# Editing a minibinder against a DUF4240 protein

An isoleucine on a helix, next to an exposed strand, marks the binding site on this target, a DUF4240 domain-containing protein from unclassified Candidatus Omnitrophota.

Target sequence: MINKREDTMTEREFWQFLEKSWEKGRAAQMTGVVDSSDPEMQAAAKYIEKHSLLPADYQNIPEGIITAMSGLLFSEKVRRRTKEAVLMILAHQQSKRVLATLEKYSKDPDRRLKVFSQLALNECEMWNT

Starting minibinder, 63 residues: RKIINLPLPESLLNELSPYEDKKAIIQIRELDESEDGGEAIVYVRMANGKTYEFEFTIRFIDR

Co-folded model of the target and the binder:
């Protein structure tokens, strides 16, 4: 009976993983002001803000976990905030497989994540050059 | 008007700071000259080639 679900990650498991992966110690609190109604500038600001979701050990996440969280992108039941966090993590991976996943998602993304996913794809391309 | 608060682990900030001249989607230049904080300028280049610049004040904190 148990098959793909045992090899995948739920939204709850994903957030539990992130909580356990956060580093204790000194951090930089960066504060800025966006005084613009330009939707594109606000989308860029939102992308910056979501870097706070990156776990400290983002460079050392096992490939199996990366694969499991990637599946959340393609579920209609997964919340936007969760997909933003997954996209942020994937954007920082040196992996051609992850790059291909972001390319696939970006061809038909969730509507509210169109710009965010494009930024994530572009950042992942940077890490793989 | 929107206020952005971006708590970053110091390790991530240090990893991003030296990449000034690359075709990066996000570039962070740390201007911190004191032990309490400093300033950063973050550049975001959109897919259409347009670049947005954001100025941040940095404060170092314990977690």

That isoleucine is the target's I48. The binder's first and fourth strands pair with the target strand running from R26 to V34, while its sheet covers the helix carrying I48. Each variant is compared with the baseline, the best design up to that point. Every structure and outcome here reflects a prediction model's reading of the interface, not a laboratory measurement.

1. What does V42N do in the binder's third strand? Prediction: the variant is expected to be a much weaker binder, and is dropped. V42 rests against the target's I48, and with asparagine the binder can no longer be placed reliably. Burying a polar amide against this hydrophobic residue is probably costly.

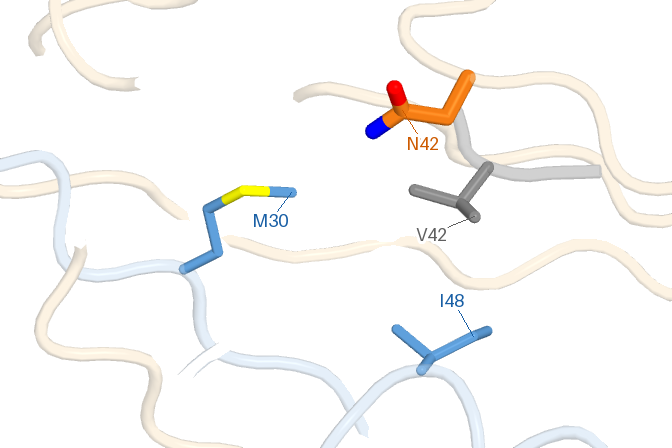
V42N overlaid on the earlier pose, with the old side chain gray, the new one orange, and target residues M30 and I48 blue. Each close-up shows one of several predicted models, with close polar atoms joined by dashes; only those that persist from model to model count as bonds in the text.

2. How does N5T fare in the first strand? Prediction: a stronger binder is expected, and this becomes the baseline. Asparagine's hydrogen bond to the target's T31 gives way to a threonine contact with Q29, and nearby contacts shift. Threonine's branched side chain favors strands, which may steady the pairing.

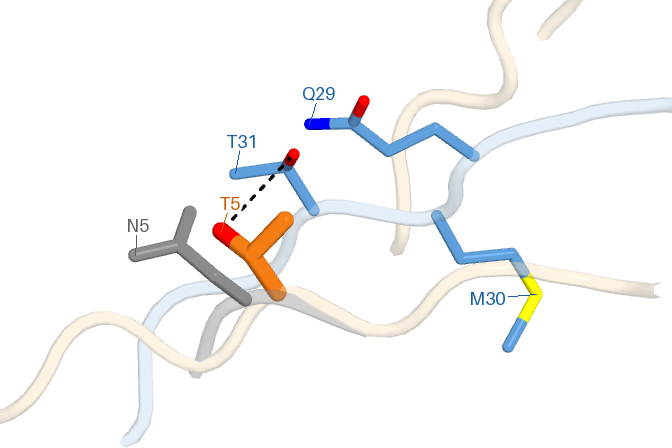
N5T beside target residues Q29, M30 and T31.

3. What about P7T, further along that strand? Prediction: it is expected to be a stronger binder, so the edit stays. Proline touches the target's R26 and S52, whereas threonine hydrogen-bonds to S52 through its backbone. Proline lacks a backbone NH, so supplying one plausibly explains the gain.

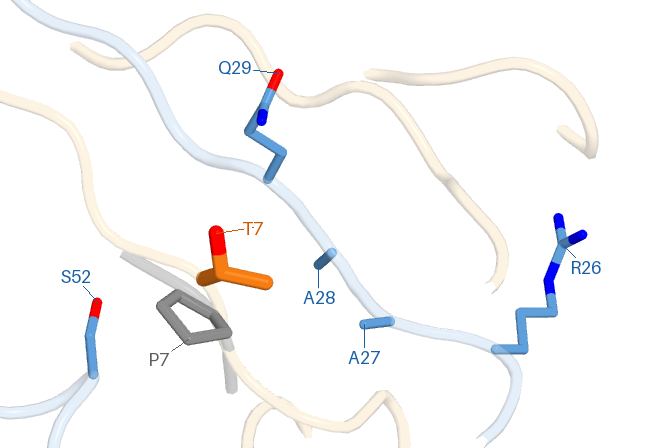
P7T with target residues R26 to Q29 and S52.

4. What happens with F56R in the fourth strand? Prediction: a much weaker binder is expected, and the baseline stands. Phenylalanine lies between the target's M30, T31, G32 and I48. Arginine yields no dependable model of the complex, probably because it brings charge into a sheltered, greasy space.

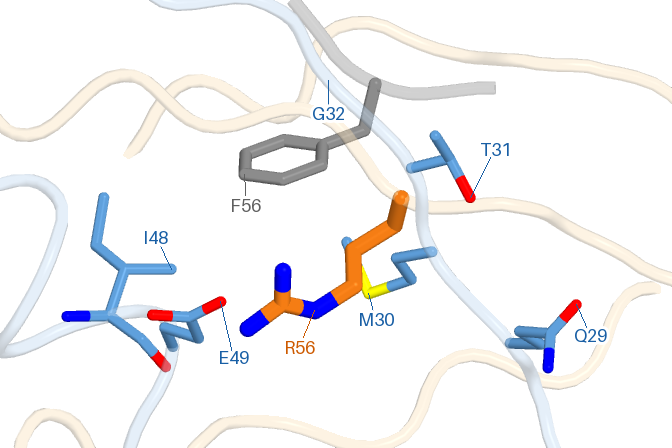
F56R overlaid on the earlier pose, near target residues M30, T31, G32 and I48.

5. How does L8F/Y52D/F56K compare? Prediction: it is expected to be a much weaker binder, and is discarded. In the baseline, first-strand L8 touches the target's H51, and fourth-strand Y52 hydrogen-bonds to its D38 and E40. The variant has no trustworthy placement. Crowding at position 8, aspartate facing acids, or a buried lysine could each be responsible.

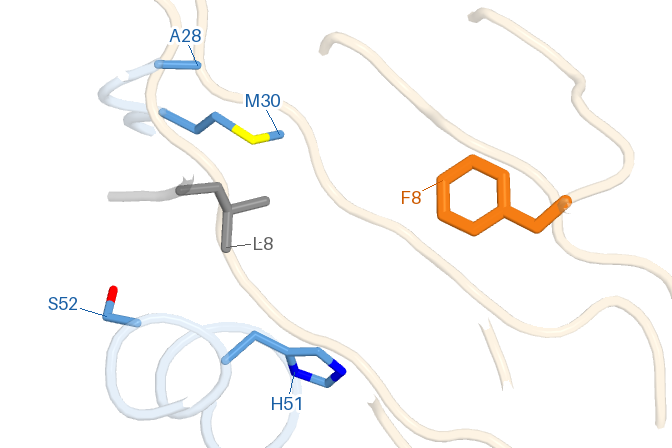
L8F overlaid on the earlier pose, near target residues A28, M30, H51 and S52.

6. What does R63L do at the binder's C-terminus? Prediction: an equally strong binder is expected, and R63 stays. Leucine loses the hydrogen bond to the target's E23 backbone but preserves the backbone pairing with G25 and the contact with A27. Arginine's charged tip seems dispensable.

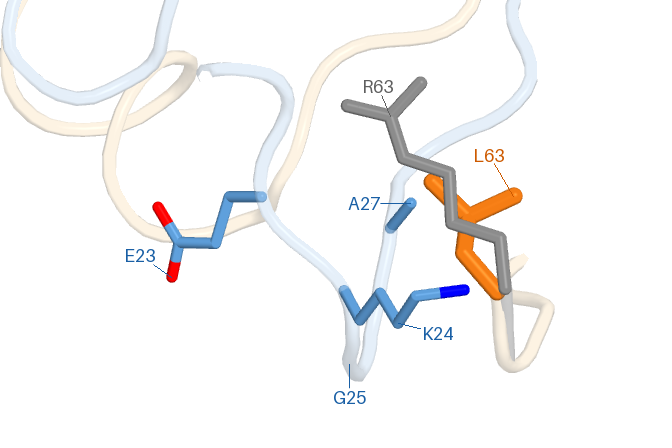
R63L beside target residues E23, K24, G25 and A27.

7. What follows from F56L? Prediction: the variant is expected to be a comparable binder, and is not adopted. Leucine still meets the target's M30 and T31, though not G32 or I48, while binder I58 gains contact with M30. Set beside arginine's result, this suggests that hydrophobicity matters more here than the ring.

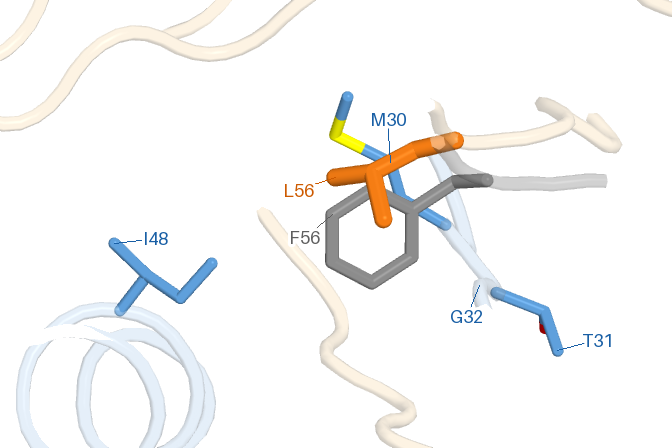
F56L among target residues M30, T31, G32 and I48.

8. How does L12R/I25V/A47K fare? Prediction: it is expected to be a stronger binder, and becomes the baseline. In the binder's helix, L12 touches the target's L54 and Y58. Arginine keeps Y58, forms a salt bridge with E23 and hydrogen-bonds to the P55 backbone. In the loops, V25 retains contact with the target's N122 and E123, while K47 leans on N122, which alanine only grazes, and pairs with E125. Complementary charge may help, but this variant cannot separate the edits.

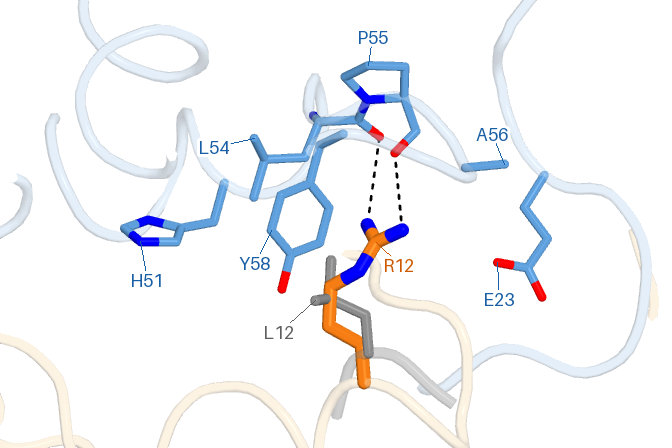
L12R with target residues E23, L54, P55 and Y58.

9. What about R12K/E53L/I61V? Prediction: expected binding is about the same, leaving the baseline unchanged. Lysine keeps the target's E23 and Y58 as partners and moves its hydrogen bond from P55 to A56, apparently standing in for arginine. In the fourth strand, position 53 still just brushes the target's M41, and V61 preserves isoleucine's contacts with A27 and Q29.

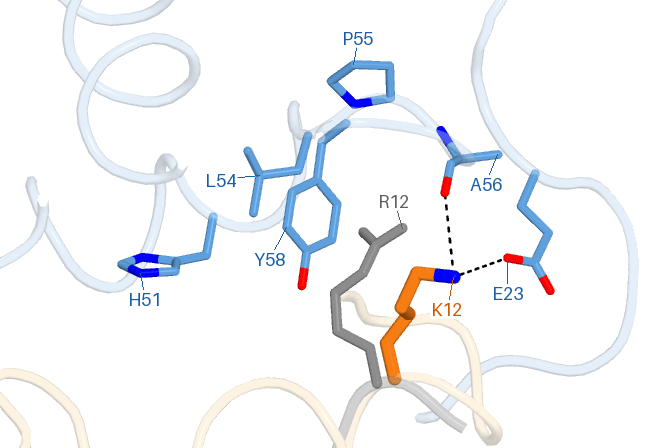
R12K with target residues E23, P55, A56 and Y58.

10. What comes of L16Y/M46F/F60Y? Prediction: a stronger binder is expected, and all three edits carry forward. Helix position 16 trades contact with the target's Y58 for H51 and a hydrogen bond to H92. Third-strand F46 keeps methionine's target partners, E40 and L119, and adds A44 and V115. Fourth-strand Y60 meets the target's R26 and A28 as before. Longer reach at 16 or fuller packing at 46 could contribute, though neither is tested alone.

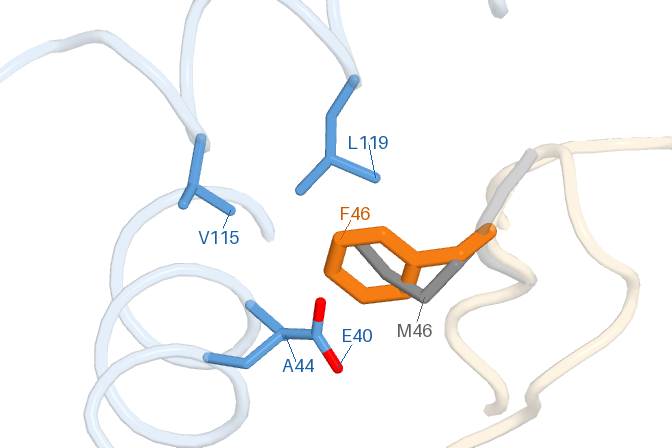
M46F beside target residues E40, A44, V115 and L119.

11. What does R1M do at the N-terminus? Prediction: the variant is expected to be neither a stronger nor a weaker binder, so R1 remains. Both side chains lie against the target's V33 and D35, suggesting that charge adds little here.

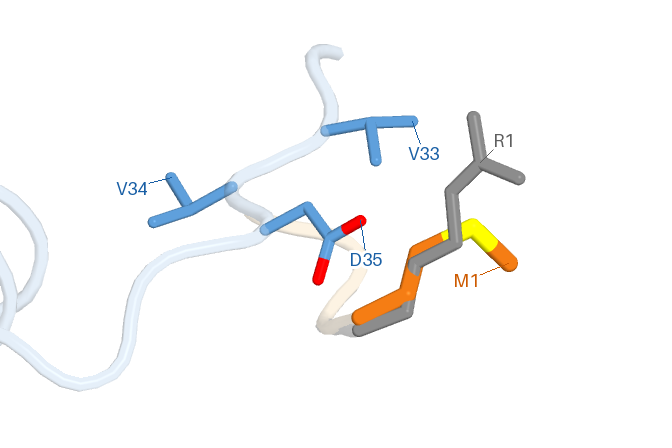
R1M beside target residues V33, V34 and D35.

12. How does T7Y compare? Prediction: a similar binder is expected, and threonine is retained. Tyrosine keeps the backbone hydrogen bond to the target's S52, consistent with proline's removal being what counts. It also touches and hydrogen-bonds to Q29, perhaps offsetting losses elsewhere, including the salt bridge from binder R12 to target E23.

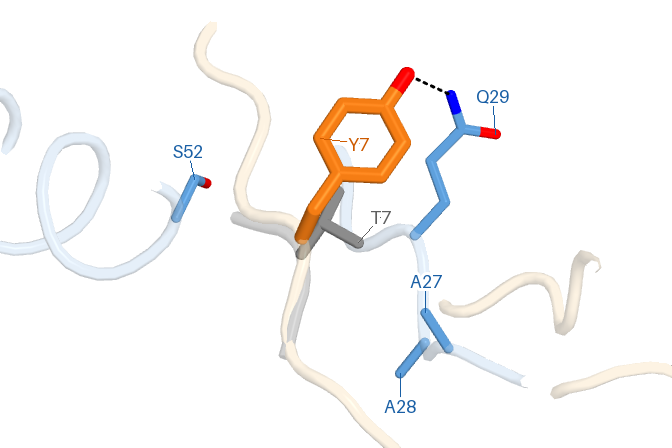
T7Y with target residues A27, A28, Q29 and S52.

13. What happens with R12L, which restores the starting residue? Prediction: it is expected to be a weaker binder, so arginine stays. Leucine holds on to the target's Y58 but loses the E23 salt bridge and the P55 hydrogen bond. This isolates position 12 and suggests that its polar contacts contribute to the gain in variant 8.

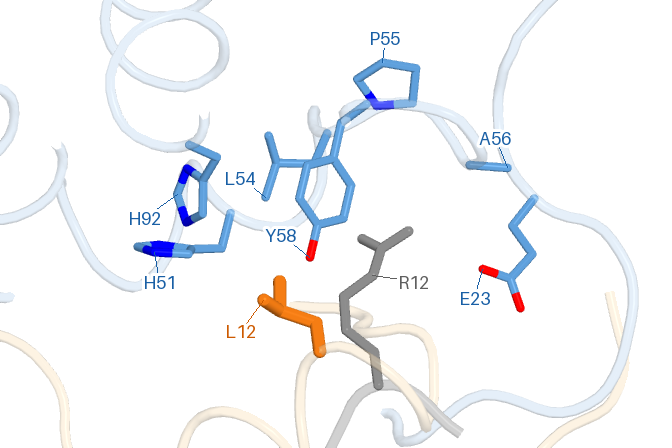
R12L with target residues E23, L54, P55 and Y58.

14. What is the effect of E10V/R59E/R63L? Prediction: the expected strength is essentially unchanged, and the baseline holds. At the start of the helix, V10 gives up a salt bridge with the target's R26 and gains contact with A27. Positions 10, 59 and 63 keep their backbone bonds to the target's R26, Q29 and G25, which may explain their tolerance of charge changes.

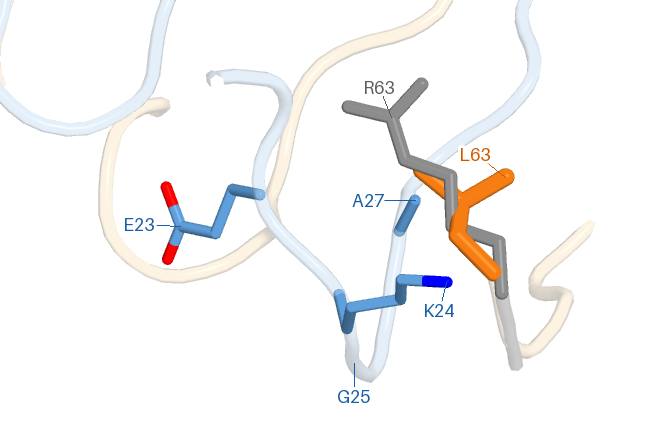
R63L near target residues E23, K24, G25 and A27.

15. How does K2Y/I3R/F46L fare? Prediction: it is expected to be a comparable binder, and is set aside. In the first strand, Y2 keeps its backbone pairing with the target's V34 and now rests against V34 and Q42, while position 3 stays peripheral. L46 retains the target's E40 and L119 but loses A44 and V115. These changes may cancel, or each may matter little.

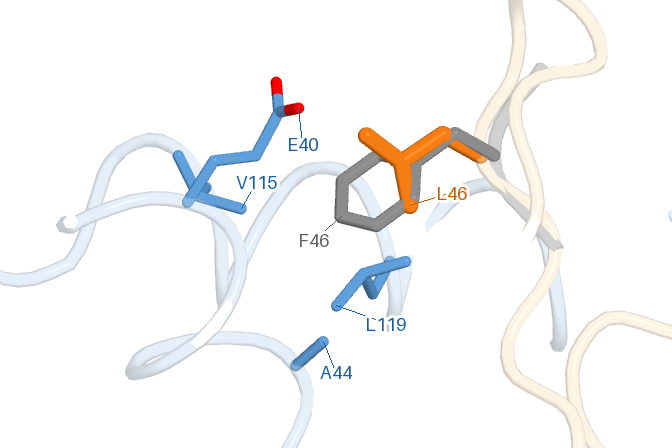
F46L beside target residues E40, A44, V115 and L119.

16. What about F46L/I58Q/Y60F? Prediction: a binder of similar strength is expected, and the edits are not kept. L46 again loses the target's A44 and V115. In the fourth strand, Q58 maintains contact with the target's A28 and M30, and F60 with R26 and A28. Neither the ring at 46 nor the hydroxyl at 60 seems essential, pointing indirectly to Y16 in variant 10.

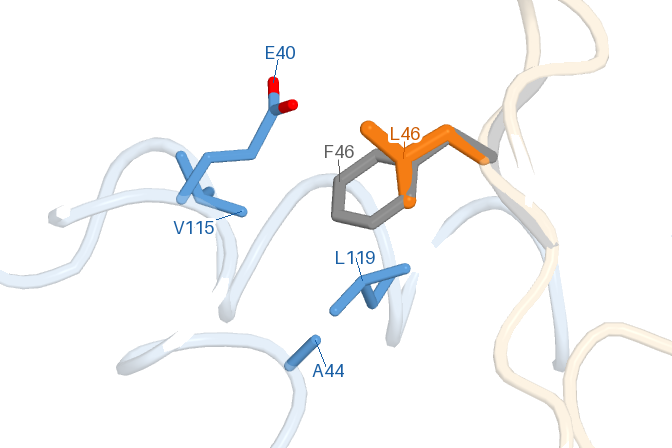
F46L with target residues E40, A44, V115 and L119.

The best design overall is variant 10, which carries N5T/P7T/L12R/L16Y/I25V/M46F/A47K/F60Y. It is expected to be a much stronger binder than the starting design, and its interface is modelled with confidence.

Final sequence: RKIITLTLPESRLNEYSPYEDKKAVIQIRELDESEDGGEAIVYVRFKNGKTYEFEFTIRYIDR

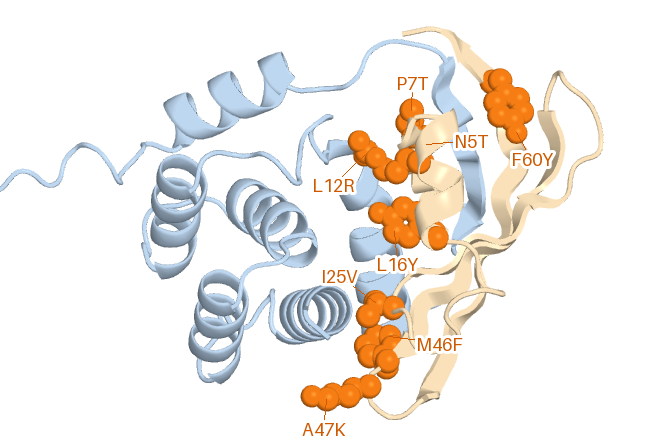
The final complex, with the target pale blue, the binder pale orange, and side chains that differ from the start as orange spheres.

What does this target want from a binder? The predictions favor strands that pair through their backbones with the target's R26 to V34, with threonine at binder position 5 and threonine or tyrosine at 7. They also favor a hydrophobic face over the target's M30, A44 and I48, supplied here by binder L6, V42, V44, F54 and F56. Leucine also serves at 56 and, alongside other edits, at 46.

Around that core, the favored design has a positive side chain at binder position 12, near the target's E23. Binder Y16 reaching the target's H92, and K47 reaching its E125, may help too, though both appear only in combined edits. The chain ends tolerate change. The predictions argue against proline at 7 and leucine at 12, and most strongly against a polar side chain at 42 or a positive charge at 56.